The site on this LysR-family helix-turn-helix regulator poses a mixed chemical problem. Leucines, phenylalanines and exposed backbone lie among arginines, a lysine and glutamate, so a binder has to cover greasy patches while accommodating the charges beside them.

Target: MRDINIKAIEYFESVARLGSVTKSAEELGVSPSAVSQQIRHLETQFGVKLFRREKRRLTLTQDGEILFQTAAQAFGALRNVRSAITRQRDLRNLIIRVSPSFGVRWLGPRIAGFLADNAEWNIRIDARAGKTVA

Starting nanobody: QVQLVESGGRLVQTGGSLRLSCAASGDISGTLFMGWFRQAPGKEREFVAAIHRFVDRTYYADSVAGRFTISRDNAKNTVALQMNSLKPEDTAIYYCAALAVGVDEADVVYWGQGTQVTVSS

Predicted complex (target, then binder):
């Protein structure tokens, strides 16, 4: 079974999303060379190129597009949940109202990890009313 | 063969609004942004706005921030530039562009033909 390097995928996702190794280094709190190294490590691990160099510019390969679309969706979802929680951080009792069939299945698992590390919060998912808070 | 085709450029009055559209045909794989550059008479071409092809990320030149809004329609493979509160200094040929990893002119992989926008006093 091959290990998935989530950290390297995060670095790759950041570069492709921001369109800048420098802005990605700022976002990630690392040097630009560390970003480049992690991306090269990811390419070696996957056995494919994710970027290619054309006339001094960096383009995304087809494999890179496939990986990016999945990674962007996953990390985008996590950033959205974190932002929603942060905006309501002075509420120790938080009620999130979502549609019954869709929001509860999608949102519940993503909150579980947060609560494991932040036990002072009381977060309840209310699927009855169909209104969405986050 | 990749082609970027702009439309919507015309004469408008100061304070008016205009919407430019750009349709991409062909394989633009490897590009991450689509955007707009403009060139006024006697000036160098300058960046206006860019939008990421896959995520909700946009960039604007300071001179147009708050007045222009870039958007995309992935189903039609098009990008649009809504231009509000137009000024005479916005008069230029507007070029659609498909860009690699970056939003600078050096990152442009494909250029459109350009569409003329003229803002009268």
């Amino acid at each position: 079974m091959r290990d998935i390097n989530i950290k390297a995928i995060e670095y790759f996702e950041s570069v492709a999303r921001l369109g800048s190794v420098t802005k990605s280094a700022e976002e990630l709190g690392v040097s630009p060379s560390a970003v480049s190294q992690q991306i090269r490590h990811l390419e070696t691990q996957f056995g494919v190129k994710l970027f290619r160099r054309e006339k001094r510019r960096l383009t995304l390969t087809q494999d890179g597009e496939i990986l990016f679309q999945t990674a962007a969706q996953a990390f985008g979802a996590l950033r959205n949940v974190r932002s929603a929680i942060t905006r309501q951080r002075d509420l120790r009792n938080l009620i999130i109202r979502v549609s019954p069939s869709f929001g509860v299945r999608w949102l519940g698992p993503r909150i579980a990890g947060f609560l494991a590390d932040n036990a002072e919060w009381n977060i309840r998912i209310d699927a009855r009313a169909g209104k969405t808070v986050a | 063969q990749v082609q970027l085709v702009e439309s919507g450029g015309r004469l408008v009055q100061t304070g008016g609004s205009l919407r430019l559209s750009c349709a991409a045909s062909g394989d633009i794989s490897g590009t991450l942004f689509m955007g707009w550059f403009r060139q006024a008479p006697g000036k160098e071409r300058e960046f206006v706005a860019a939008i990421h092809r896959f995520v909700d990320r946009t960039y604007y030149a300071d001179s147009v921030a708050g007045r222009f809004t870039i958007s995309r329609d992935n189903a039609k493979n098009t990008v649009a530039l809504q231009m509000n509160s137009l000024k005479p200094e916005d008069t230029a040929i507007y070029y659609c562009a498909a860009l690699a990893v970056g939003v600078d002119e050096a990152d442009v992989v494909y250029w459109g033909q350009g569409t003329q926008v003229t803002v009268s006093s």

Both chains are numbered sequentially, without an antibody numbering scheme. All structures here are models, and every effect on binding is computed from them rather than measured. Each round is compared with the working design, the best so far.

## Round 1: R57V

Binder Arg57 lies in CDR2 and has no assignable contacts, because the starting design lacks a reliable pose. R57V is predicted to be strongly beneficial and is carried forward. The nanobody now docks, with Val57 against target Arg17. Removing a positive charge near that arginine plausibly relieves repulsion.

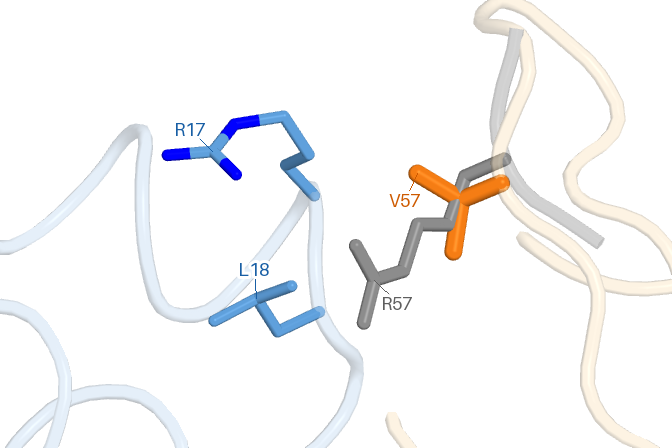
R57V with target Arg17 and Leu18; in close-ups the old side chain is gray, the new one orange and target residues blue. In every panel, a dashed line is a polar contact in that particular model; the text goes by what most predictions agree on, which may be fewer bonds.

## Round 2: D107F

Binder Asp107, in CDR3, only grazes target Arg57. With D107F, predicted binding is greatly reduced. No dependable pose remains, perhaps because a rigid ring is hard to accommodate here.

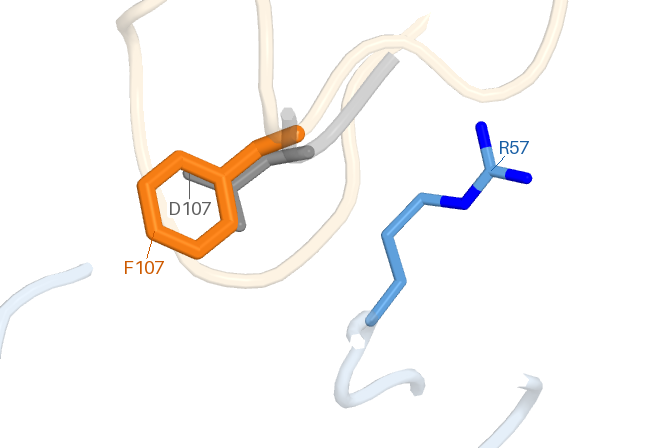
D107F with target Arg57.

## Round 3: L32W

Leu32, in the binder's CDR1, rests against target Ala16 and Leu60. L32W is predicted to destabilize the complex severely. The variant cannot be placed reliably, suggesting that tryptophan overfills the space leucine occupies.

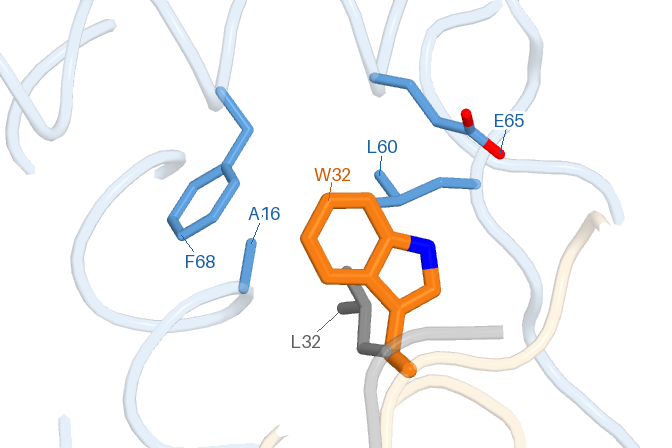
L32W with target Ala16, Leu60, Glu65 and Phe68.

## Round 4: F33E+H52Q

Binder Phe33 (CDR1) covers target Leu18 and Gly19, while binder His52 (CDR2) hydrogen-bonds to the backbone of target Ala16 and lies against Arg17 and Phe68. F33E+H52Q is expected to be a far weaker binder, and its docking is uncertain. Both rings are gone and a charge replaces a nonpolar contact, but the effects cannot be separated.

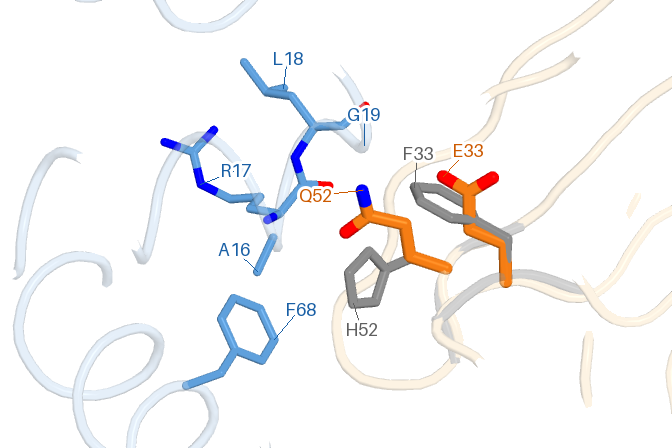
F33E+H52Q laid onto the earlier design's pose, with target Ala16, Arg17, Leu18, Gly19 and Phe68.

## Round 5: V101I

Binder Val101, in CDR3, nestles among target Gly19, Phe51, Leu58 and Thr59, and forms a backbone-to-backbone hydrogen bond with Leu58. V101I is predicted to be highly deleterious. One extra carbon leaves no convincing pose, which suggests a pocket with little spare room.

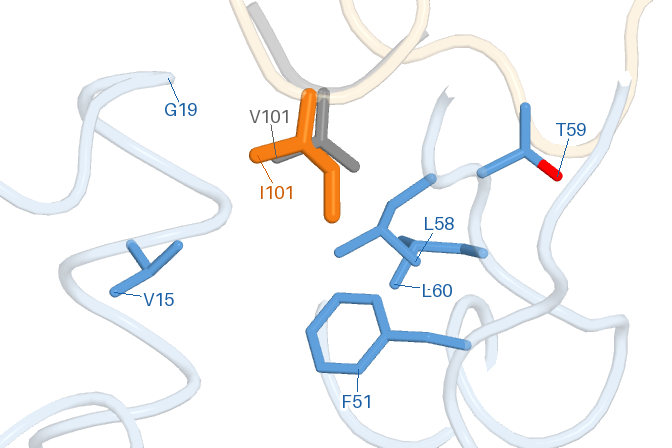
V101I with target Val15, Gly19, Phe51, Leu58, Thr59 and Leu60.

## Round 6: V101A

V101A shortens the same binder valine, which touches target Gly19, Phe51, Leu58 and Thr59. Predicted binding is reduced. Alanine keeps Gly19, Leu58 and the backbone hydrogen bond but no longer reaches Phe51 or Thr59. It probably underfills a pocket that isoleucine crowds.

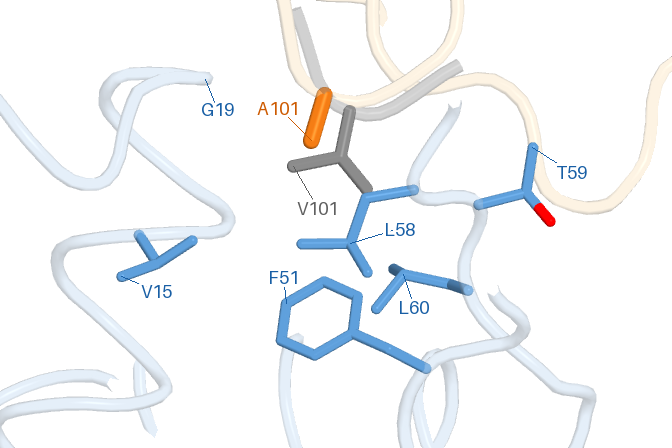
V101A with target Val15, Gly19, Phe51, Leu58, Thr59 and Leu60.

## Round 7: A100G

Binder Ala100, in CDR3, sits against target Thr59. A100G is predicted to stabilize the complex and joins the working design.

Glycine only brushes target Leu58 and Thr59, but binder Arg53 gains a salt bridge to target Glu65. Meanwhile, binder Tyr59 stops packing on target Leu18, and binder Val109 on target Arg57. Glycine's small size and backbone freedom may let the interface settle differently, so the benefit could arise away from the mutation.

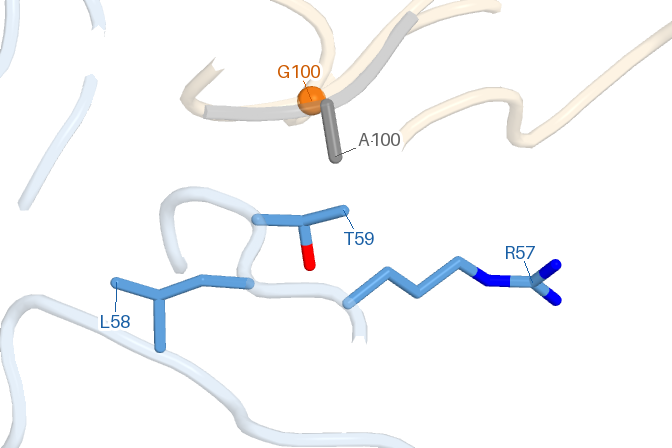
A100G with target Arg57, Leu58 and Thr59.

## Round 8: A106E

Binder Ala106, in CDR3, makes marginal contact with target Arg57. A106E is predicted to be neutral and is not kept. The glutamate skims target Arg56 and Arg57 without a salt bridge, so merely placing opposite charges nearby seems insufficient.

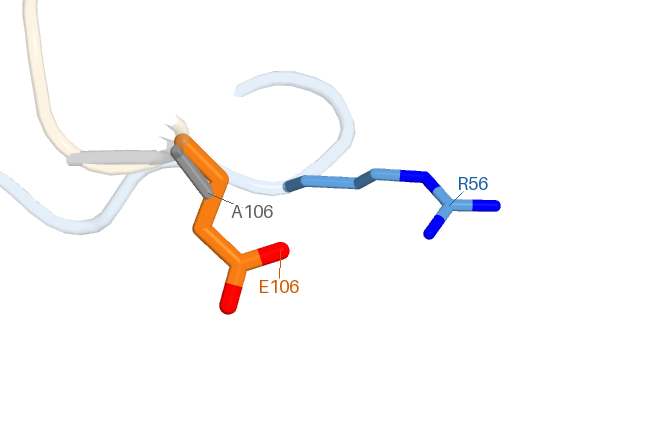
A106E with target Arg56.

## Round 9: L32Y

L32Y again replaces the binder leucine that contacts target Ala16 and Leu60. Predicted binding is sharply reduced, and no reliable pose emerges. Tyrosine and tryptophan together suggest that this space does not suit large aromatics.

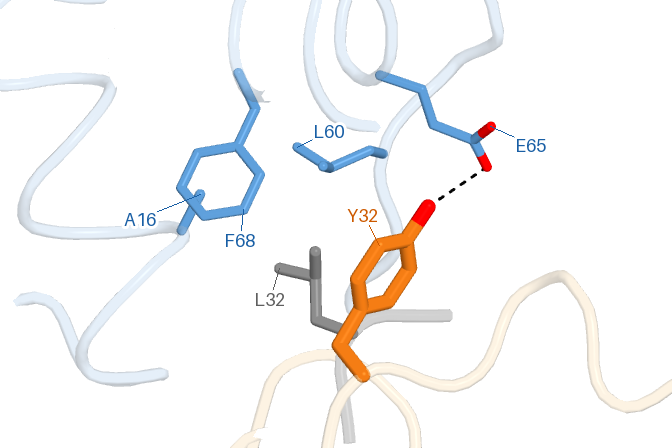
L32Y with target Ala16, Leu60, Glu65 and Phe68.

## Round 10: Y59D+V101I

Binder Tyr59, in CDR2, hydrogen-bonds to the backbone of target Leu18 and leans on Lys23, while binder Val101 occupies its pocket by target Phe51 and Leu58. Y59D+V101I is predicted to be strongly deleterious.

Asp59 forms a salt bridge with Lys23 but loses the hydrogen bond, and Ile101 loses target Thr59. Binder Val109 regains target Arg57, while binder Phe33 and Val57 leave target Leu18 and Arg17, respectively. V101I was already unfavorable alone and could account for the result, leaving the effect of Y59D unknown.

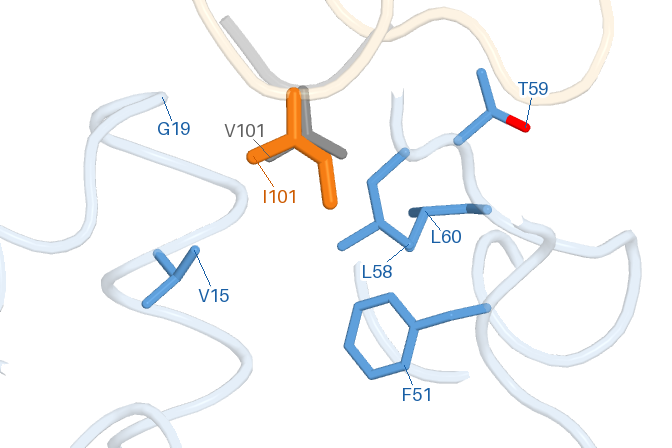
V101I with target Val15, Gly19, Phe51, Leu58, Thr59 and Leu60.

## Round 11: A106E+D107M

Binder Ala106 and Asp107 each make only glancing contact with target Arg57. With A106E+D107M, predicted binding is improved, and both mutations are carried forward.

Glu106 now packs against target Arg56 and forms a salt bridge with it, while Met107 lies on target Arg57 and Leu58. Binder Val57 loses its contact with target Arg17. Because A106E alone was neutral, methionine probably supplies or enables the gain, although it is never tested by itself. Its flexible chain may follow a surface that phenylalanine cannot.

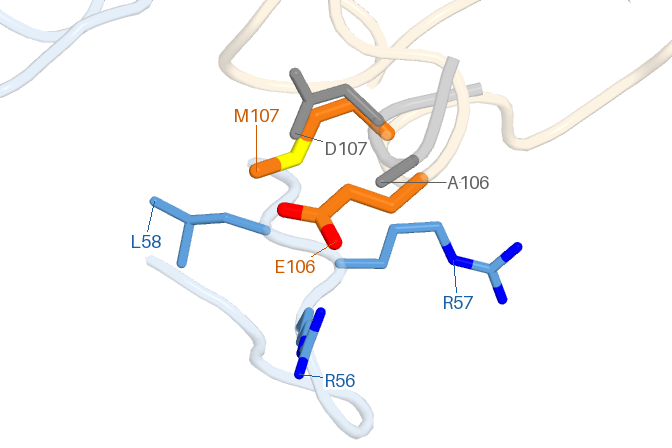
A106E+D107M with target Arg56, Arg57 and Leu58.

## Round 12: F54L+G100D

Binder Phe54, in CDR2, lies along target Glu65, Phe68 and Gln69, and binder Gly100 lightly touches target Leu58 and Thr59. F54L+G100D is predicted to destabilize the complex greatly, leaving no trustworthy pose. Either losing the ring or adding a charged side chain where glycine was favored could be responsible.

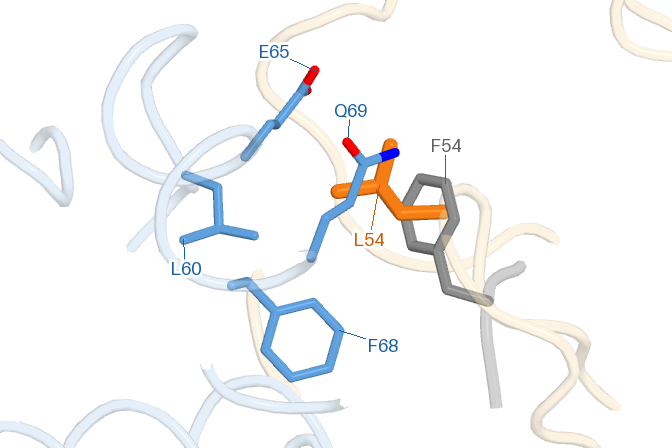
F54L with target Leu60, Glu65, Phe68 and Gln69.

## Round 13: V55I

Binder Val55, in CDR2, rests on target Arg17. The V55I variant is expected to be a much weaker binder. Isoleucine still touches Arg17, and binder Val109 even picks up target Arg57, so the contacts do not explain the loss.

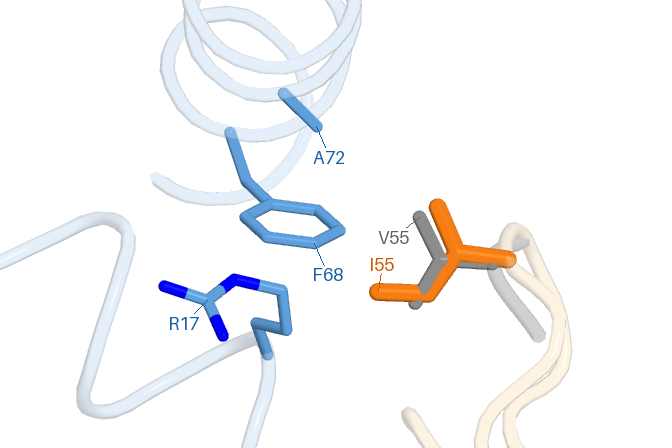
V55I with target Arg17, Phe68 and Ala72.

## Round 14: G102S

Binder Gly102, in CDR3, just reaches target Gly19. G102S is predicted to be deleterious. Serine packs more fully on Gly19, but binder Phe33 stops packing on target Leu18, and binder Glu106 on target Arg56. A side chain here may nudge neighboring parts of the binder out of position.

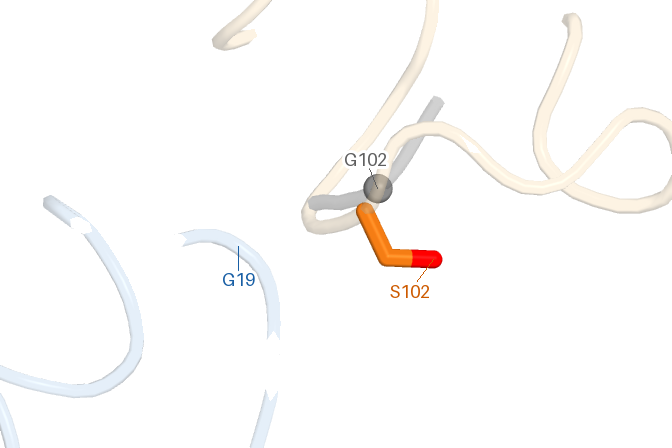
G102S with target Gly19.

## Round 15: E106D

Binder Glu106 lies against target Arg56 and forms a salt bridge with it. After E106D, predicted binding is essentially unchanged, and glutamate stays. The shorter aspartate only skims target Arg56 and Arg57. The salt bridge therefore seems to contribute little, which strengthens the case for Met107 in round 11.

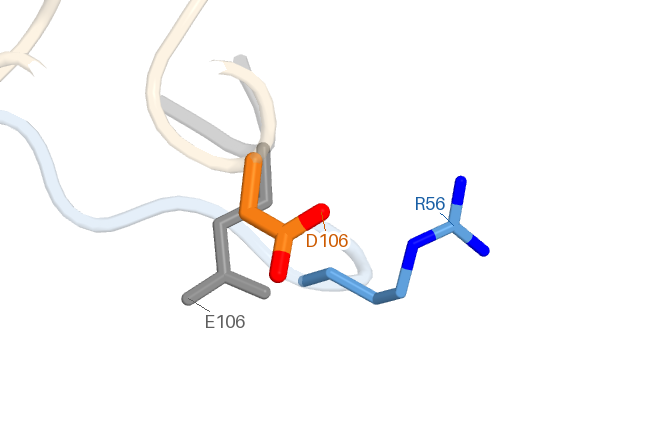
E106D with target Arg56.

## Round 16: F33L

F33L replaces the binder ring that spans target Leu18 and Gly19. It is predicted to be severely deleterious. Leucine loses Leu18 and scarcely reaches Gly19.

CDR3 contacts shift too: binder Val101 trades target Thr59 for Ser20, binder Gly102 gains a backbone hydrogen bond with target Gly19, and binder Met107 leaves target Leu58. The ring probably both covers the target and helps position CDR3.

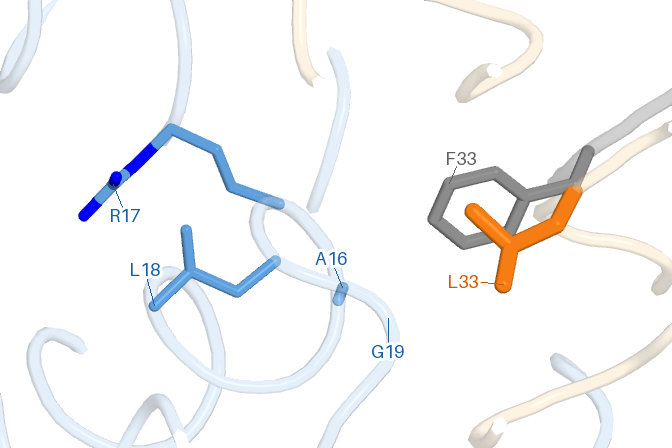
F33L with target Ala16, Arg17, Leu18 and Gly19.

## Round 17: G102E

G102E puts a long, charged side chain on the binder glycine that grazes target Gly19. This variant is expected to be a weaker binder.

Glutamate contacts target Gly19 and Ser20 and hydrogen-bonds to the backbone of Val21. Binder Val55 gains target Phe68, and binder Val103 forms a backbone hydrogen bond with Gly19. However, binder Glu106 and Met107 lose their packing on target Arg56 and Leu58, and binder Val108 loses its backbone hydrogen bond to target Arg57. As with serine, local gains seem to come at the expense of established contacts.

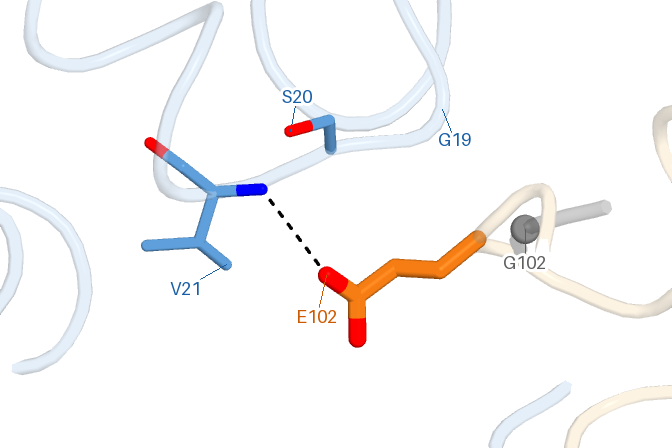
G102E with target Gly19, Ser20 and Val21.

## Round 18: V108Q

Binder Val108, in CDR3, hydrogen-bonds through its backbone to target Arg57. With V108Q, predicted binding is greatly reduced, and the pose becomes uncertain. Glutamine could make the same backbone bond, so the contacts offer no direct explanation; valine may help shape the loop.

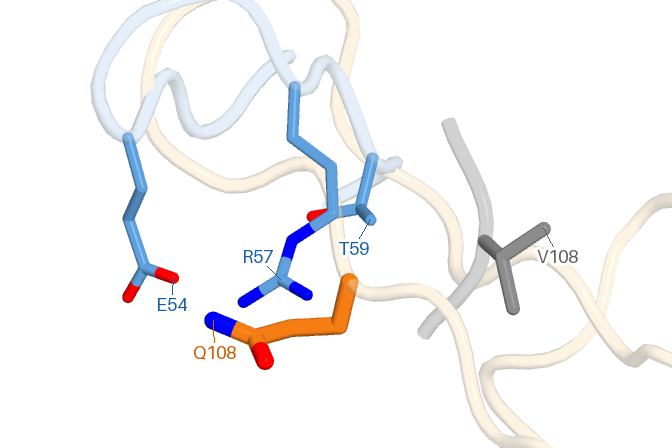
V108Q laid onto the earlier design's pose, with target Glu54, Arg57 and Thr59.

## The final design

The best design overall is that of round 11, carrying R57V+A100G+A106E+D107M. It has a confidently modelled interface and is expected to be a far stronger binder than the starting nanobody.

Final nanobody: QVQLVESGGRLVQTGGSLRLSCAASGDISGTLFMGWFRQAPGKEREFVAAIHRFVDVTYYADSVAGRFTISRDNAKNTVALQMNSLKPEDTAIYYCAALGVGVDEEMVVYWGQGTQVTVSS

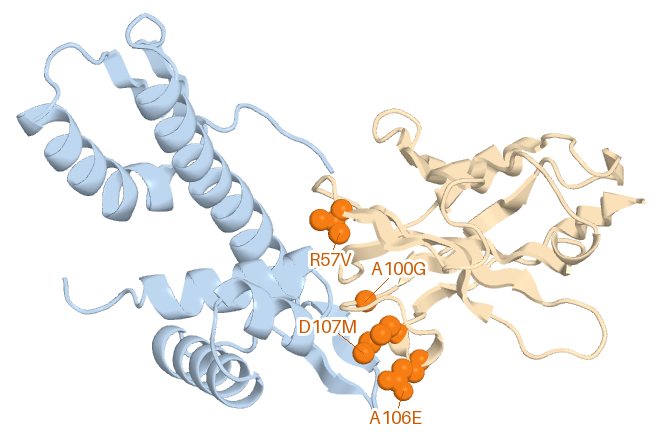
The final complex, with the target pale blue, the binder pale orange and side chains that differ from the start as orange spheres.

## What this target wants from a binder

The predictions favor closely fitted nonpolar side chains supported by backbone hydrogen bonds. Binder Val101 suits the pocket formed by target Val15, Phe51, Leu58, Thr59 and Leu60. In CDR1, binder Leu32 fits against target Ala16, Leu60 and Phe68, and Phe33 supplies a ring over target Leu18 and Gly19. The backbone of binder Gly30 hydrogen-bonds to target Leu60 and Glu65.

In CDR2, binder His52 and Tyr59 bond to target backbone, Phe54 lies on the helix bearing target Phe68, and Arg53 pairs with target Glu65, though none is tested alone. Valine is favored over isoleucine at binder position 55 and over arginine at 57. In CDR3, the predictions favor glycine at 100 and 102, valine at 108 and, probably, flexible methionine at 107, while 106 is tolerant.

They argue against large aromatics at binder positions 32 and 107, resizing Val101, replacing Phe33 with leucine, and adding a side chain at 102. They also caution against counting on a new salt bridge or hydrogen bond to help when it comes with the loss of existing packing.